Substitutions in a minibinder against YabP

The target is sporulation protein YabP from Bacillota.

Target sequence: MNDDLANLGQNIILEDRSKLSISGVEQVDNFNENTISLGTVRGGITIKGEDLNISKLNLEDGNVIIDGTINSITYINKEATGGKGGGFLGKMFK

Starting binder sequence: STEGLTPVEKEVVRIVKENFPDFVEMSIDEQIKSLLILFDKYQGNNGILRVLIQMLRALKRMQ

The predicted pose of the binder on its target:
Amino acid sequence: MNDDLANLGQNIILEDRSKLSISGVEQVDNFNENTISLGTVRGGITIKGEDLNISKLNLEDGNVIIDGTINSITYINKEATGGKGGGFLGKMFK
Amino acid sequence: STEGLTPVEKEVVRIVKENFPDFVEMSIDEQIKSLLILFDKYQGNNGILRVLIQMLRALKRMQ
Repeated sequence: MNDDLANLGQNIILEDRSKLSISGVEQVDNFNENTISLGTVRGGITIKGEDLNISKLNLEDGNVIIDGTINSITYINKEATGGKGGGFLGKMFK
Repeated sequence: STEGLTPVEKEVVRIVKENFPDFVEMSIDEQIKSLLILFDKYQGNNGILRVLIQMLRALKRMQ
């Protein structure tokens, strides 16, 4: 495993147009049944489809598994993410 | 403001406090691990999962 293509960069594996595995994921920016947006080591990735779900999320290893019907997988320029995250969490948990 | 929290966001706060009473005192890394446990536990409830994603995104930006 480590002595194959996985050590050369990011892997995207689509099985039967219904199970999508992506490595190198740093964060999930958006998630609903039609669109999943990921921040990755190789830039942003937008997944479009139907009945999409994130069935596995391991941000320690950077692995995401997406189930559903996959219509498209598109790399996009990574957007500036801003630094406002702490305020949201602070409001939730004081 | 506290009035800005949706009903689902309030439910996630309750879930986090119930499962991890010391959540606020955890390190960012521990908080991320705790939320990932809940992400797996609440598979099937996309409202809860979406809030967990926003929290994880915020925590990752604080690292």

All structures and effects on binding here are computed rather than measured, so they may be mistaken.

What happens when the binder takes p.Leu49Asp and p.Arg50Gln? In its third helix, Leu49 rests against the target's Phe31, and Arg50 hydrogen-bonds to that residue's backbone. Computed binding goes down sharply, and no reliable placement emerges. A charge beside the aromatic ring is a plausible cause, though the two substitutions cannot be separated.

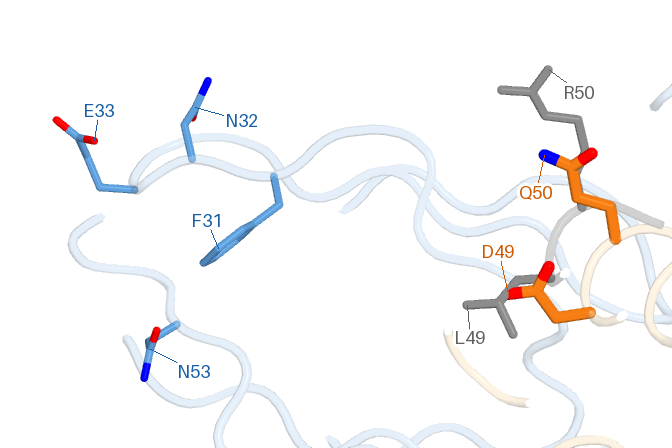
Binder p.Leu49Asp and p.Arg50Gln near target Phe31 and Asn32, with old side chains gray, new ones orange and target residues blue. The close-ups each come from a single predicted structure, whose polar contacts are dashed; the text counts only contacts that most of the models share.

How does p.Ile53Gly fare? Ile53, also in the third helix, contacts the target's Val28. This variant scores far below the baseline, still the starting design, and its position is uncertain. Glycine probably costs both nonpolar packing and helix stability.

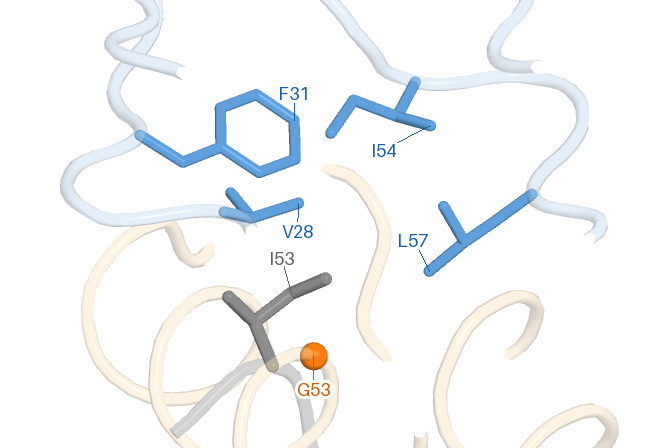
Binder p.Ile53Gly with target Val28, Phe31, Ile54 and Leu57.

What about p.Val13Ala, p.Leu49Glu and p.Ala58Arg together? Val13, in the first helix, touches target Met92 and Phe93, while Leu49 meets target Phe31 and Ala58 meets target Gly85 and Leu89. The set is predicted to destabilize the complex greatly. No dependable arrangement results, perhaps because two nonpolar contact sites become charged.

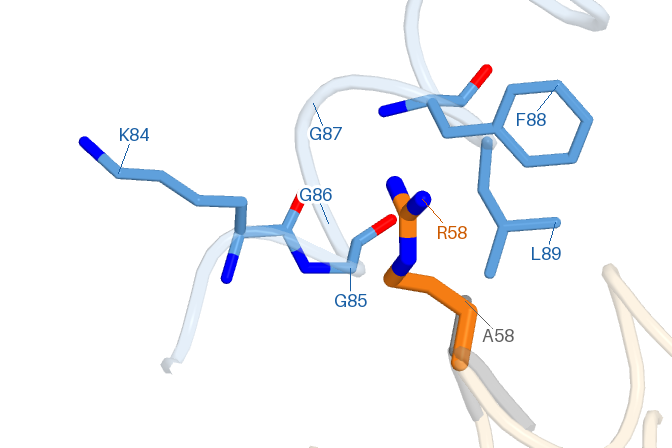
Binder p.Ala58Arg, overlaid on the baseline's pose, near target Gly85 and Leu89.

What do p.Phe23Arg and p.Arg50Asn do? The binder's loop residue Phe23 lies against target Phe93, and Arg50 bonds to the backbone of target Phe31. The variant scores below the baseline. Its contacts are unresolved, but losing the aromatic pairing may contribute.

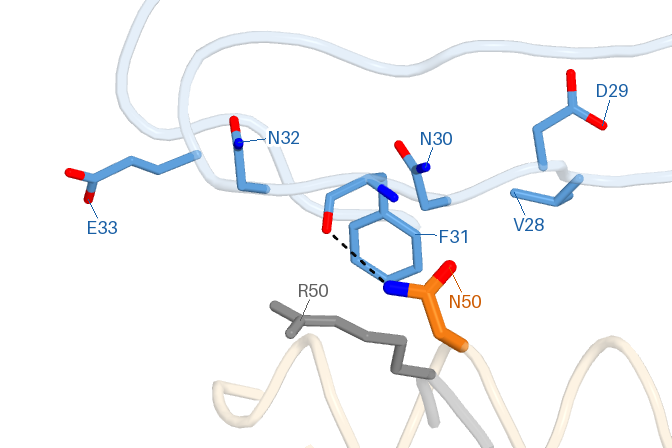
Binder p.Arg50Asn beside target residues Val28 through Glu33.

How do p.Glu9Tyr and p.Phe39Ile affect the complex? Glu9 grazes target Phe88 and Met92, while Phe39, in the second helix, leans on target Ile54 and Leu57. The pair is predicted to be deleterious and yields no trustworthy placement. Isoleucine may lack the ring's reach.

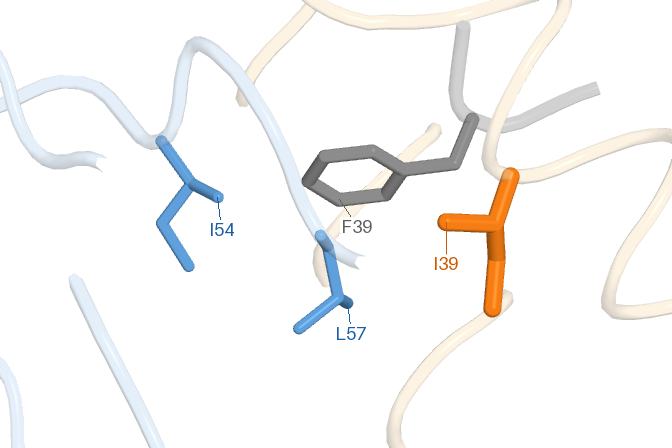
Binder p.Phe39Ile with target Ile54 and Leu57.

What follows from p.Val16Ala and p.Asn46Pro? Val16 contacts target Phe93, and Asn46, early in the third helix, brushes target Phe31, Leu52 and Asn53. Computed binding goes up, and both substitutions enter the baseline. Ala16 still reaches Phe93, and Pro46 settles against Phe31. Proline may supply nonpolar surface while steadying the helix's start, although its share is not isolated.

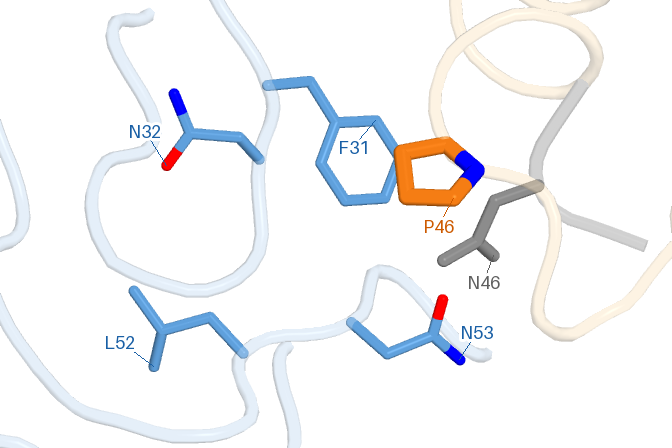
Binder p.Asn46Pro with target Phe31, Asn32, Leu52 and Asn53.

What does p.Leu36Phe do on this baseline? Leu36, in the second helix, currently has no consistent target contact. The variant scores far below the baseline, with no clear placement. The ring may be hard to accommodate among these particular neighbors, but the contacts do not settle why.

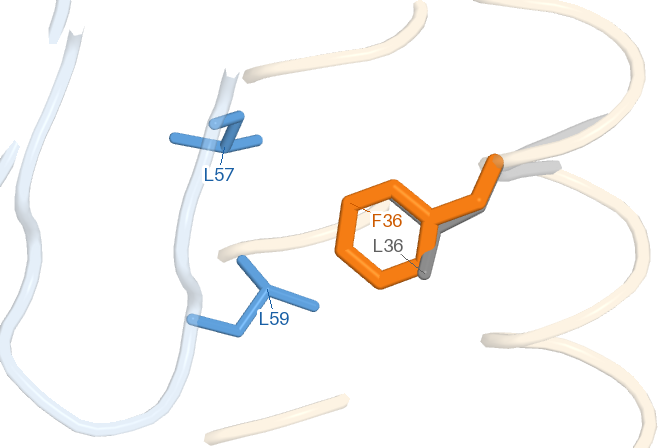
Binder p.Leu36Phe, overlaid on the baseline's pose, near target Leu57 and Leu59.

How about p.Gly44Asn? This binder loop glycine only skims target Asn53. The substitution is predicted to destabilize the complex. Asn44 finds no lasting partner; elsewhere, binder Arg57 gains a hydrogen bond to target Val25's backbone, and Glu9 loses target Phe88. The loop may prefer glycine's flexibility.

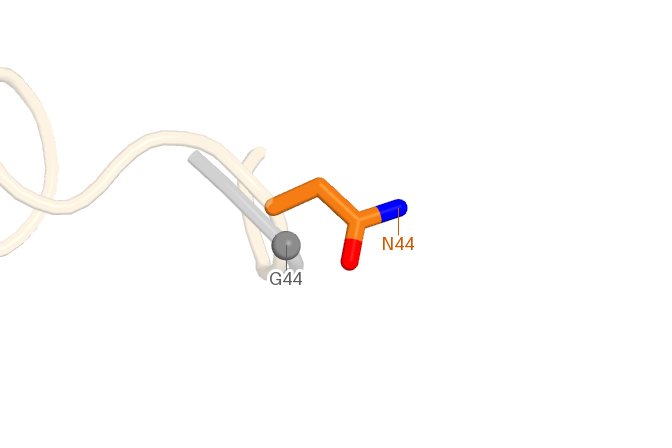
Binder p.Gly44Asn, with no target residue close enough to draw.

What comes of p.Gln54Lys, p.Met55Leu and p.Arg57Phe in the third helix? Gln54 lightly touches target Val28 and Phe88, and Met55 sits among target Phe88, Leu89, Met92 and Phe93. Arg57 contacts target Glu26 and bonds to target Leu59's backbone. The trio is predicted to be beneficial and is carried forward. Lys54 rests on Phe88, Leu55 keeps methionine's partners, and Phe57 spreads across target Val25, Glu26, Gln27, Leu57 and Leu59. That broad aromatic packing may help, though any of the three could contribute.

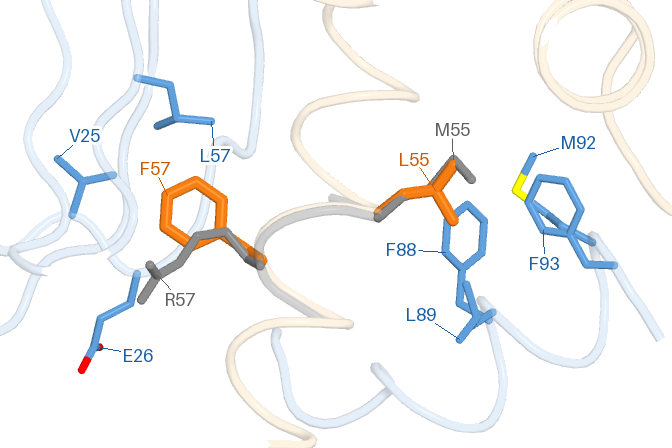
Binder p.Arg57Phe and p.Met55Leu with target Val25, Glu26, Leu57, Phe88 and Met92.

What is the effect of p.Phe23Asp with p.Leu55Ile? Both old residues touch target Phe93, and Leu55 also meets target Phe88, Leu89 and Met92. Computed binding goes down steeply. The binder shifts, neither new residue holds a contact, and its Leu5, Glu9 and Val12 lose Met92. Added charge and altered branching may both disturb this nonpolar fit.

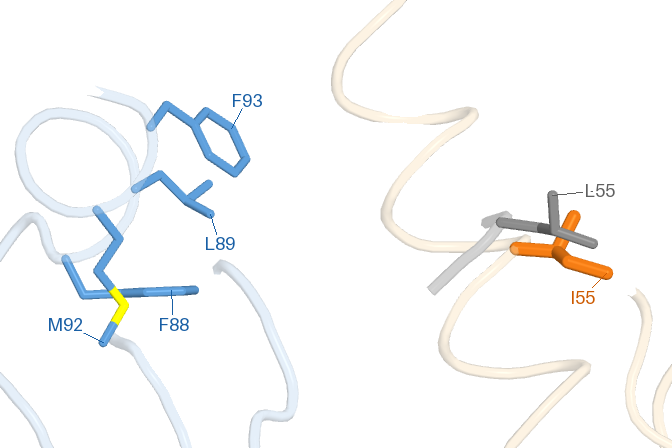
Binder p.Leu55Ile with target Phe88, Leu89, Met92 and Phe93.

Where do p.Gly4Tyr and p.Arg61Val lead? Gly4's backbone hydrogen-bonds to target Lys91, and Arg61 bonds to the backbone of target Glu26. The pair is predicted to be neutral and is not kept. Tyr4 just grazes Lys91 and Val61 has no stable partner, suggesting that those bonds are dispensable or their loss is offset.

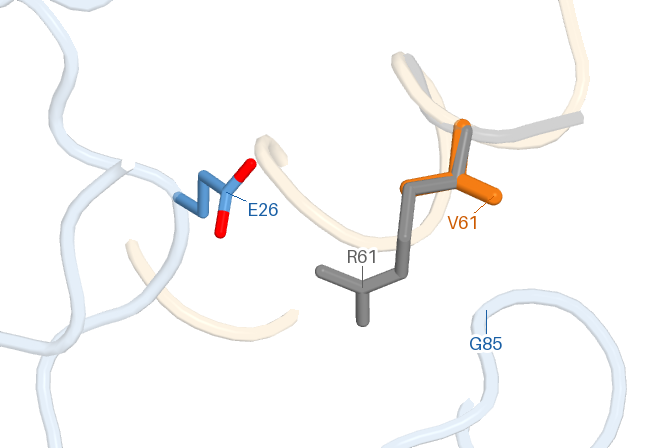
Binder p.Arg61Val with target Glu26 and Gly85.

What if p.Ser34Ala accompanies p.Leu36Phe? In the second helix, Ser34 has no regular target contact, and Leu36 now brushes target Leu57. This variant is predicted to stabilize the complex and becomes the baseline. Phe36 presses against target Leu57 and Leu59, a suitably nonpolar surface, while Ala34 remains unengaged. Since phenylalanine fared poorly before, its value apparently depends on Ala34, the intervening third-helix substitutions, or both.

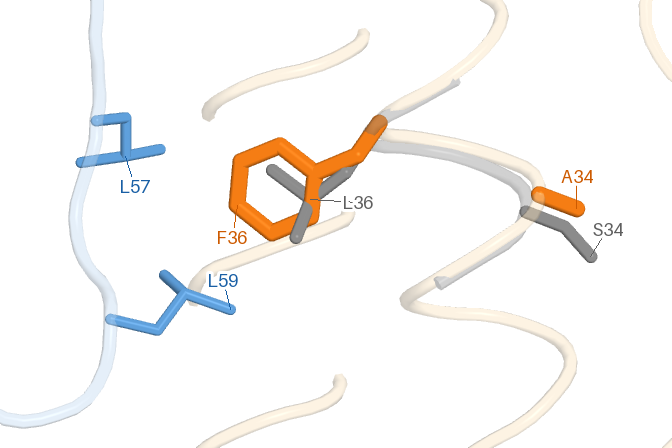
Binder p.Leu36Phe and p.Ser34Ala with target Leu57 and Leu59.

What does p.Glu25Asp bring? Glu25 occupies a binder loop without a lasting target partner. The variant scores about level with the baseline, which stands. Asp25 is equally unengaged and keeps the charge, which probably explains the result.

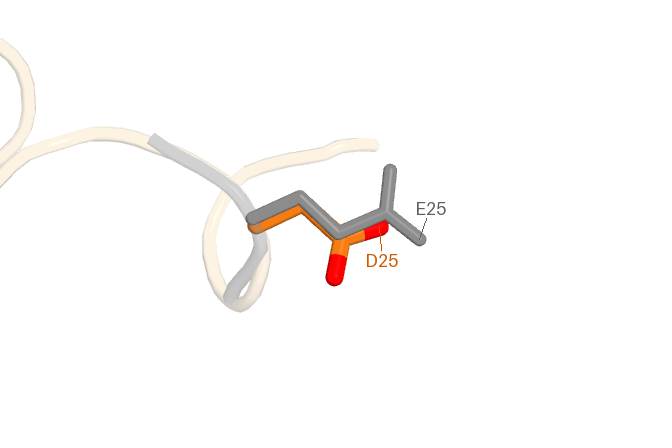
Binder p.Glu25Asp, with no target residue within drawing range.

How do p.Phe23His and p.Gln43Ile fare? Phe23 meets target Phe93, while Gln43, in another loop, hydrogen-bonds to target Asn53 and the backbone of target Ile54. The pair is predicted to be strongly deleterious. His23 retains Phe93 and bonds to target Met92's backbone, but Ile43 loses glutamine's bonds, and binder Val13 and Val24 leave Phe93. Looser packing there may be partly responsible.

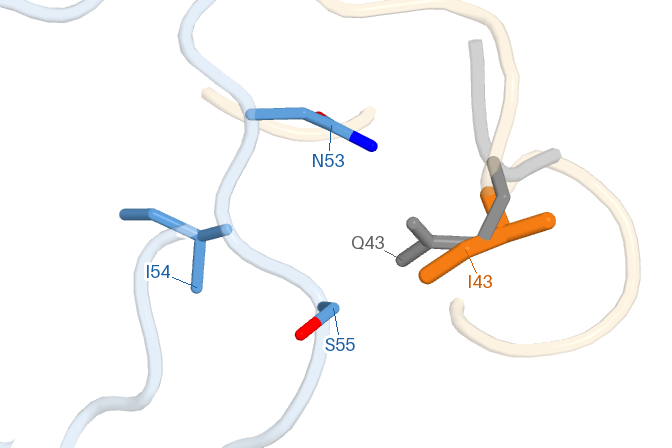
Binder p.Gln43Ile with target Asn53, Ile54 and Ser55.

What about p.Phe36Met with p.Lys60Ile? Phe36 covers target Leu57 and Leu59; Lys60 touches that same Leu59 and forms a salt bridge with target Glu60. Computed binding goes down markedly. Both replacements keep their leucine contacts, but the bridge disappears, and binder Ile32 and Leu56 lose Leu59 and Leu57, respectively. Either the lost charge pair or the thinner packing could matter.

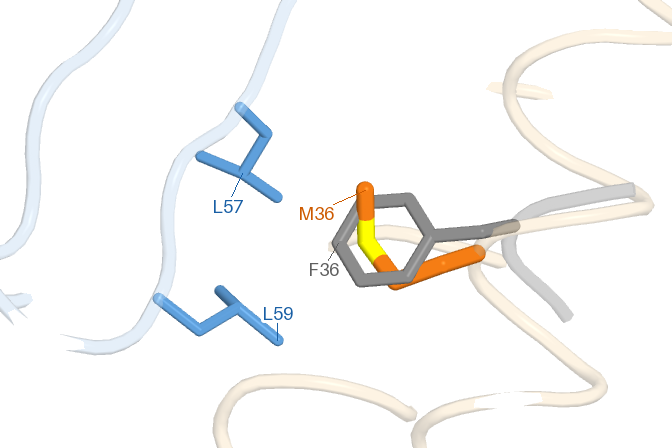
Binder p.Phe36Met with target Leu57 and Leu59.

What happens with p.Phe36Asp and p.Phe57Asn? Both rings lie on target Leu57 and Leu59, and Phe57 also spans target Val25 through Gln27. The variant scores far below the baseline. Asp36 and Asn57 hydrogen-bond to the target backbone at Leu59 and Val28, respectively, which apparently cannot replace the nonpolar packing.

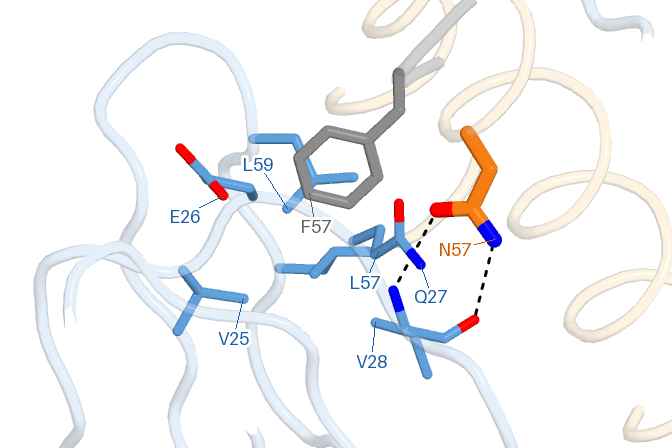
Binder p.Phe57Asn with target Val25 through Val28, Leu57 and Leu59.

How does p.Arg50Leu compare? In this baseline, Arg50 leans on target Phe31. Computed binding goes up, and the substitution is kept. Leu50 contacts both Val28 and Phe31 of the target, and binder Pro46 gains target Asn32. Leucine likely suits this hydrophobic patch better than a charged side chain.

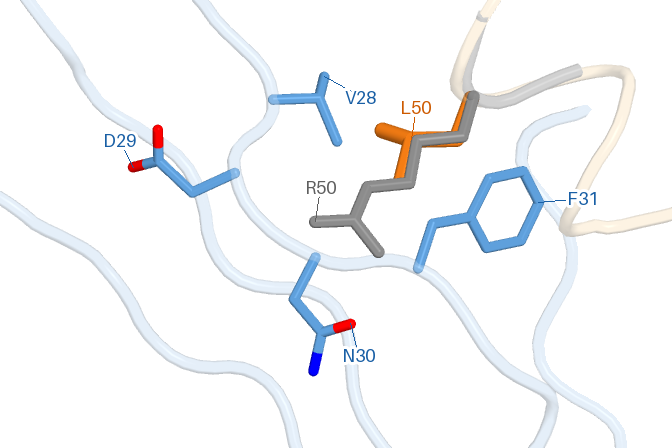
Binder p.Arg50Leu beside target residues Val28 through Phe31.

What do p.Gly4Met, p.Val12Tyr and p.Ile32Phe do together? Gly4 now lacks a consistent partner, Val12 touches target Met92, and Ile32 touches target Leu59. They are predicted to destabilize the complex severely, leaving its geometry uncertain. The larger rings may crowd sites that are already filled.

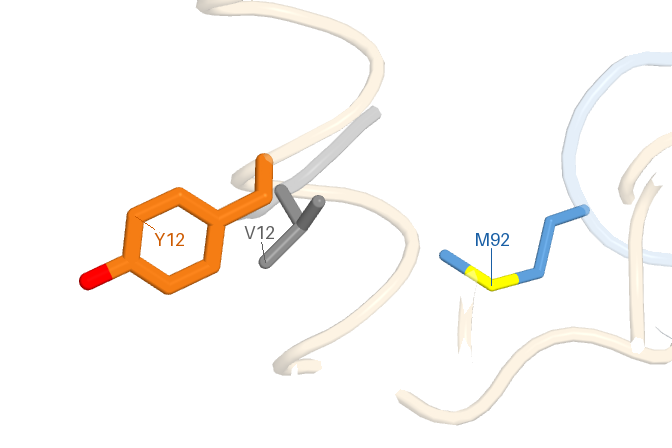
Binder p.Val12Tyr, overlaid on the baseline's pose, near target Met92.

What results from p.Val13Ala and p.Gln43Leu? Val13 contacts target Met92 and Phe93, and Gln43 bonds to target Asn53 and Ile54. Computed binding is essentially unchanged, so the baseline stays. Ala13 keeps both partners, Leu43 rests on target Ser55, and binder Gly44's backbone bonds to Asn53, possibly making up for glutamine's lost bonds.

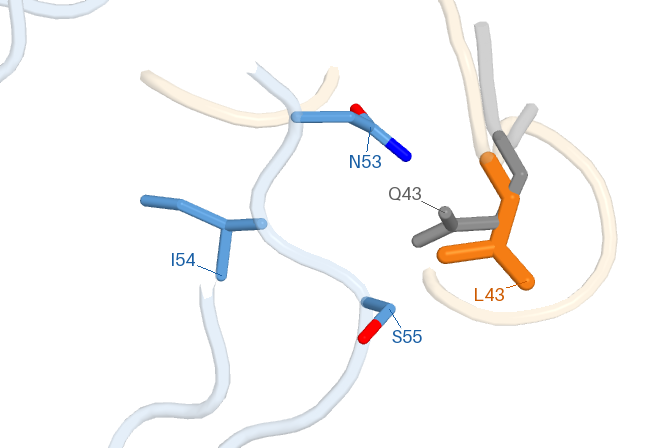
Binder p.Gln43Leu with target Asn53, Ile54 and Ser55.

Which design is best overall? It carries p.Val16Ala, p.Ser34Ala, p.Leu36Phe, p.Asn46Pro, p.Arg50Leu, p.Gln54Lys, p.Met55Leu and p.Arg57Phe. It scores far above the start, with a confidently predicted interface.

Final binder sequence: STEGLTPVEKEVVRIAKENFPDFVEMSIDEQIKALFILFDKYQGNPGILLVLIKLLFALKRMQ

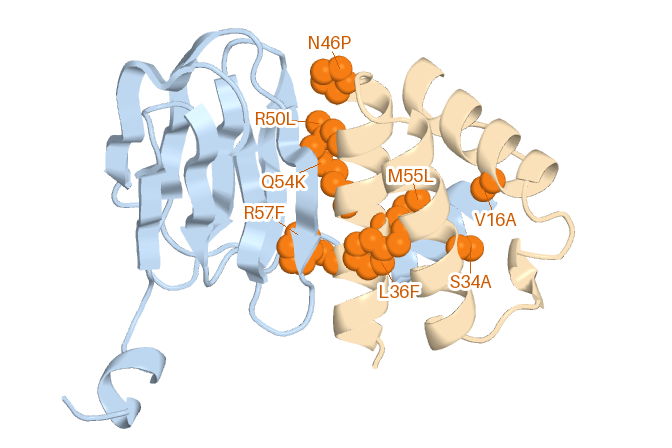
The final complex, with the target pale blue, the binder pale orange and side chains that differ from the start as orange spheres.

So what does YabP want from a binder? The predictions favor nonpolar coverage of three patches. The target helix bearing Phe88, Leu89, Met92 and Phe93 suits binder Leu55 and Phe23, with small nonpolar residues at 12, 13 and 16. The target's Val28 and Phe31 suit aliphatic side chains at binder positions 49, 50 and 53, with Pro46 alongside. The target stretch from Ile54 to Leu59 suits binder Leu56 and aromatic rings at 39, 57 and, depending on context, 36.

The predictions disfavor glycine at binder position 53 and asparagine at 44. Judging from combined substitutions, they also argue against polar or charged replacements at 23, 36, 49 and 57, isoleucine at 55, and added bulk at 12 and 32. Some peripheral hydrogen bonds appear replaceable, whereas trading central hydrophobic packing for new hydrogen bonds is predicted to weaken binding.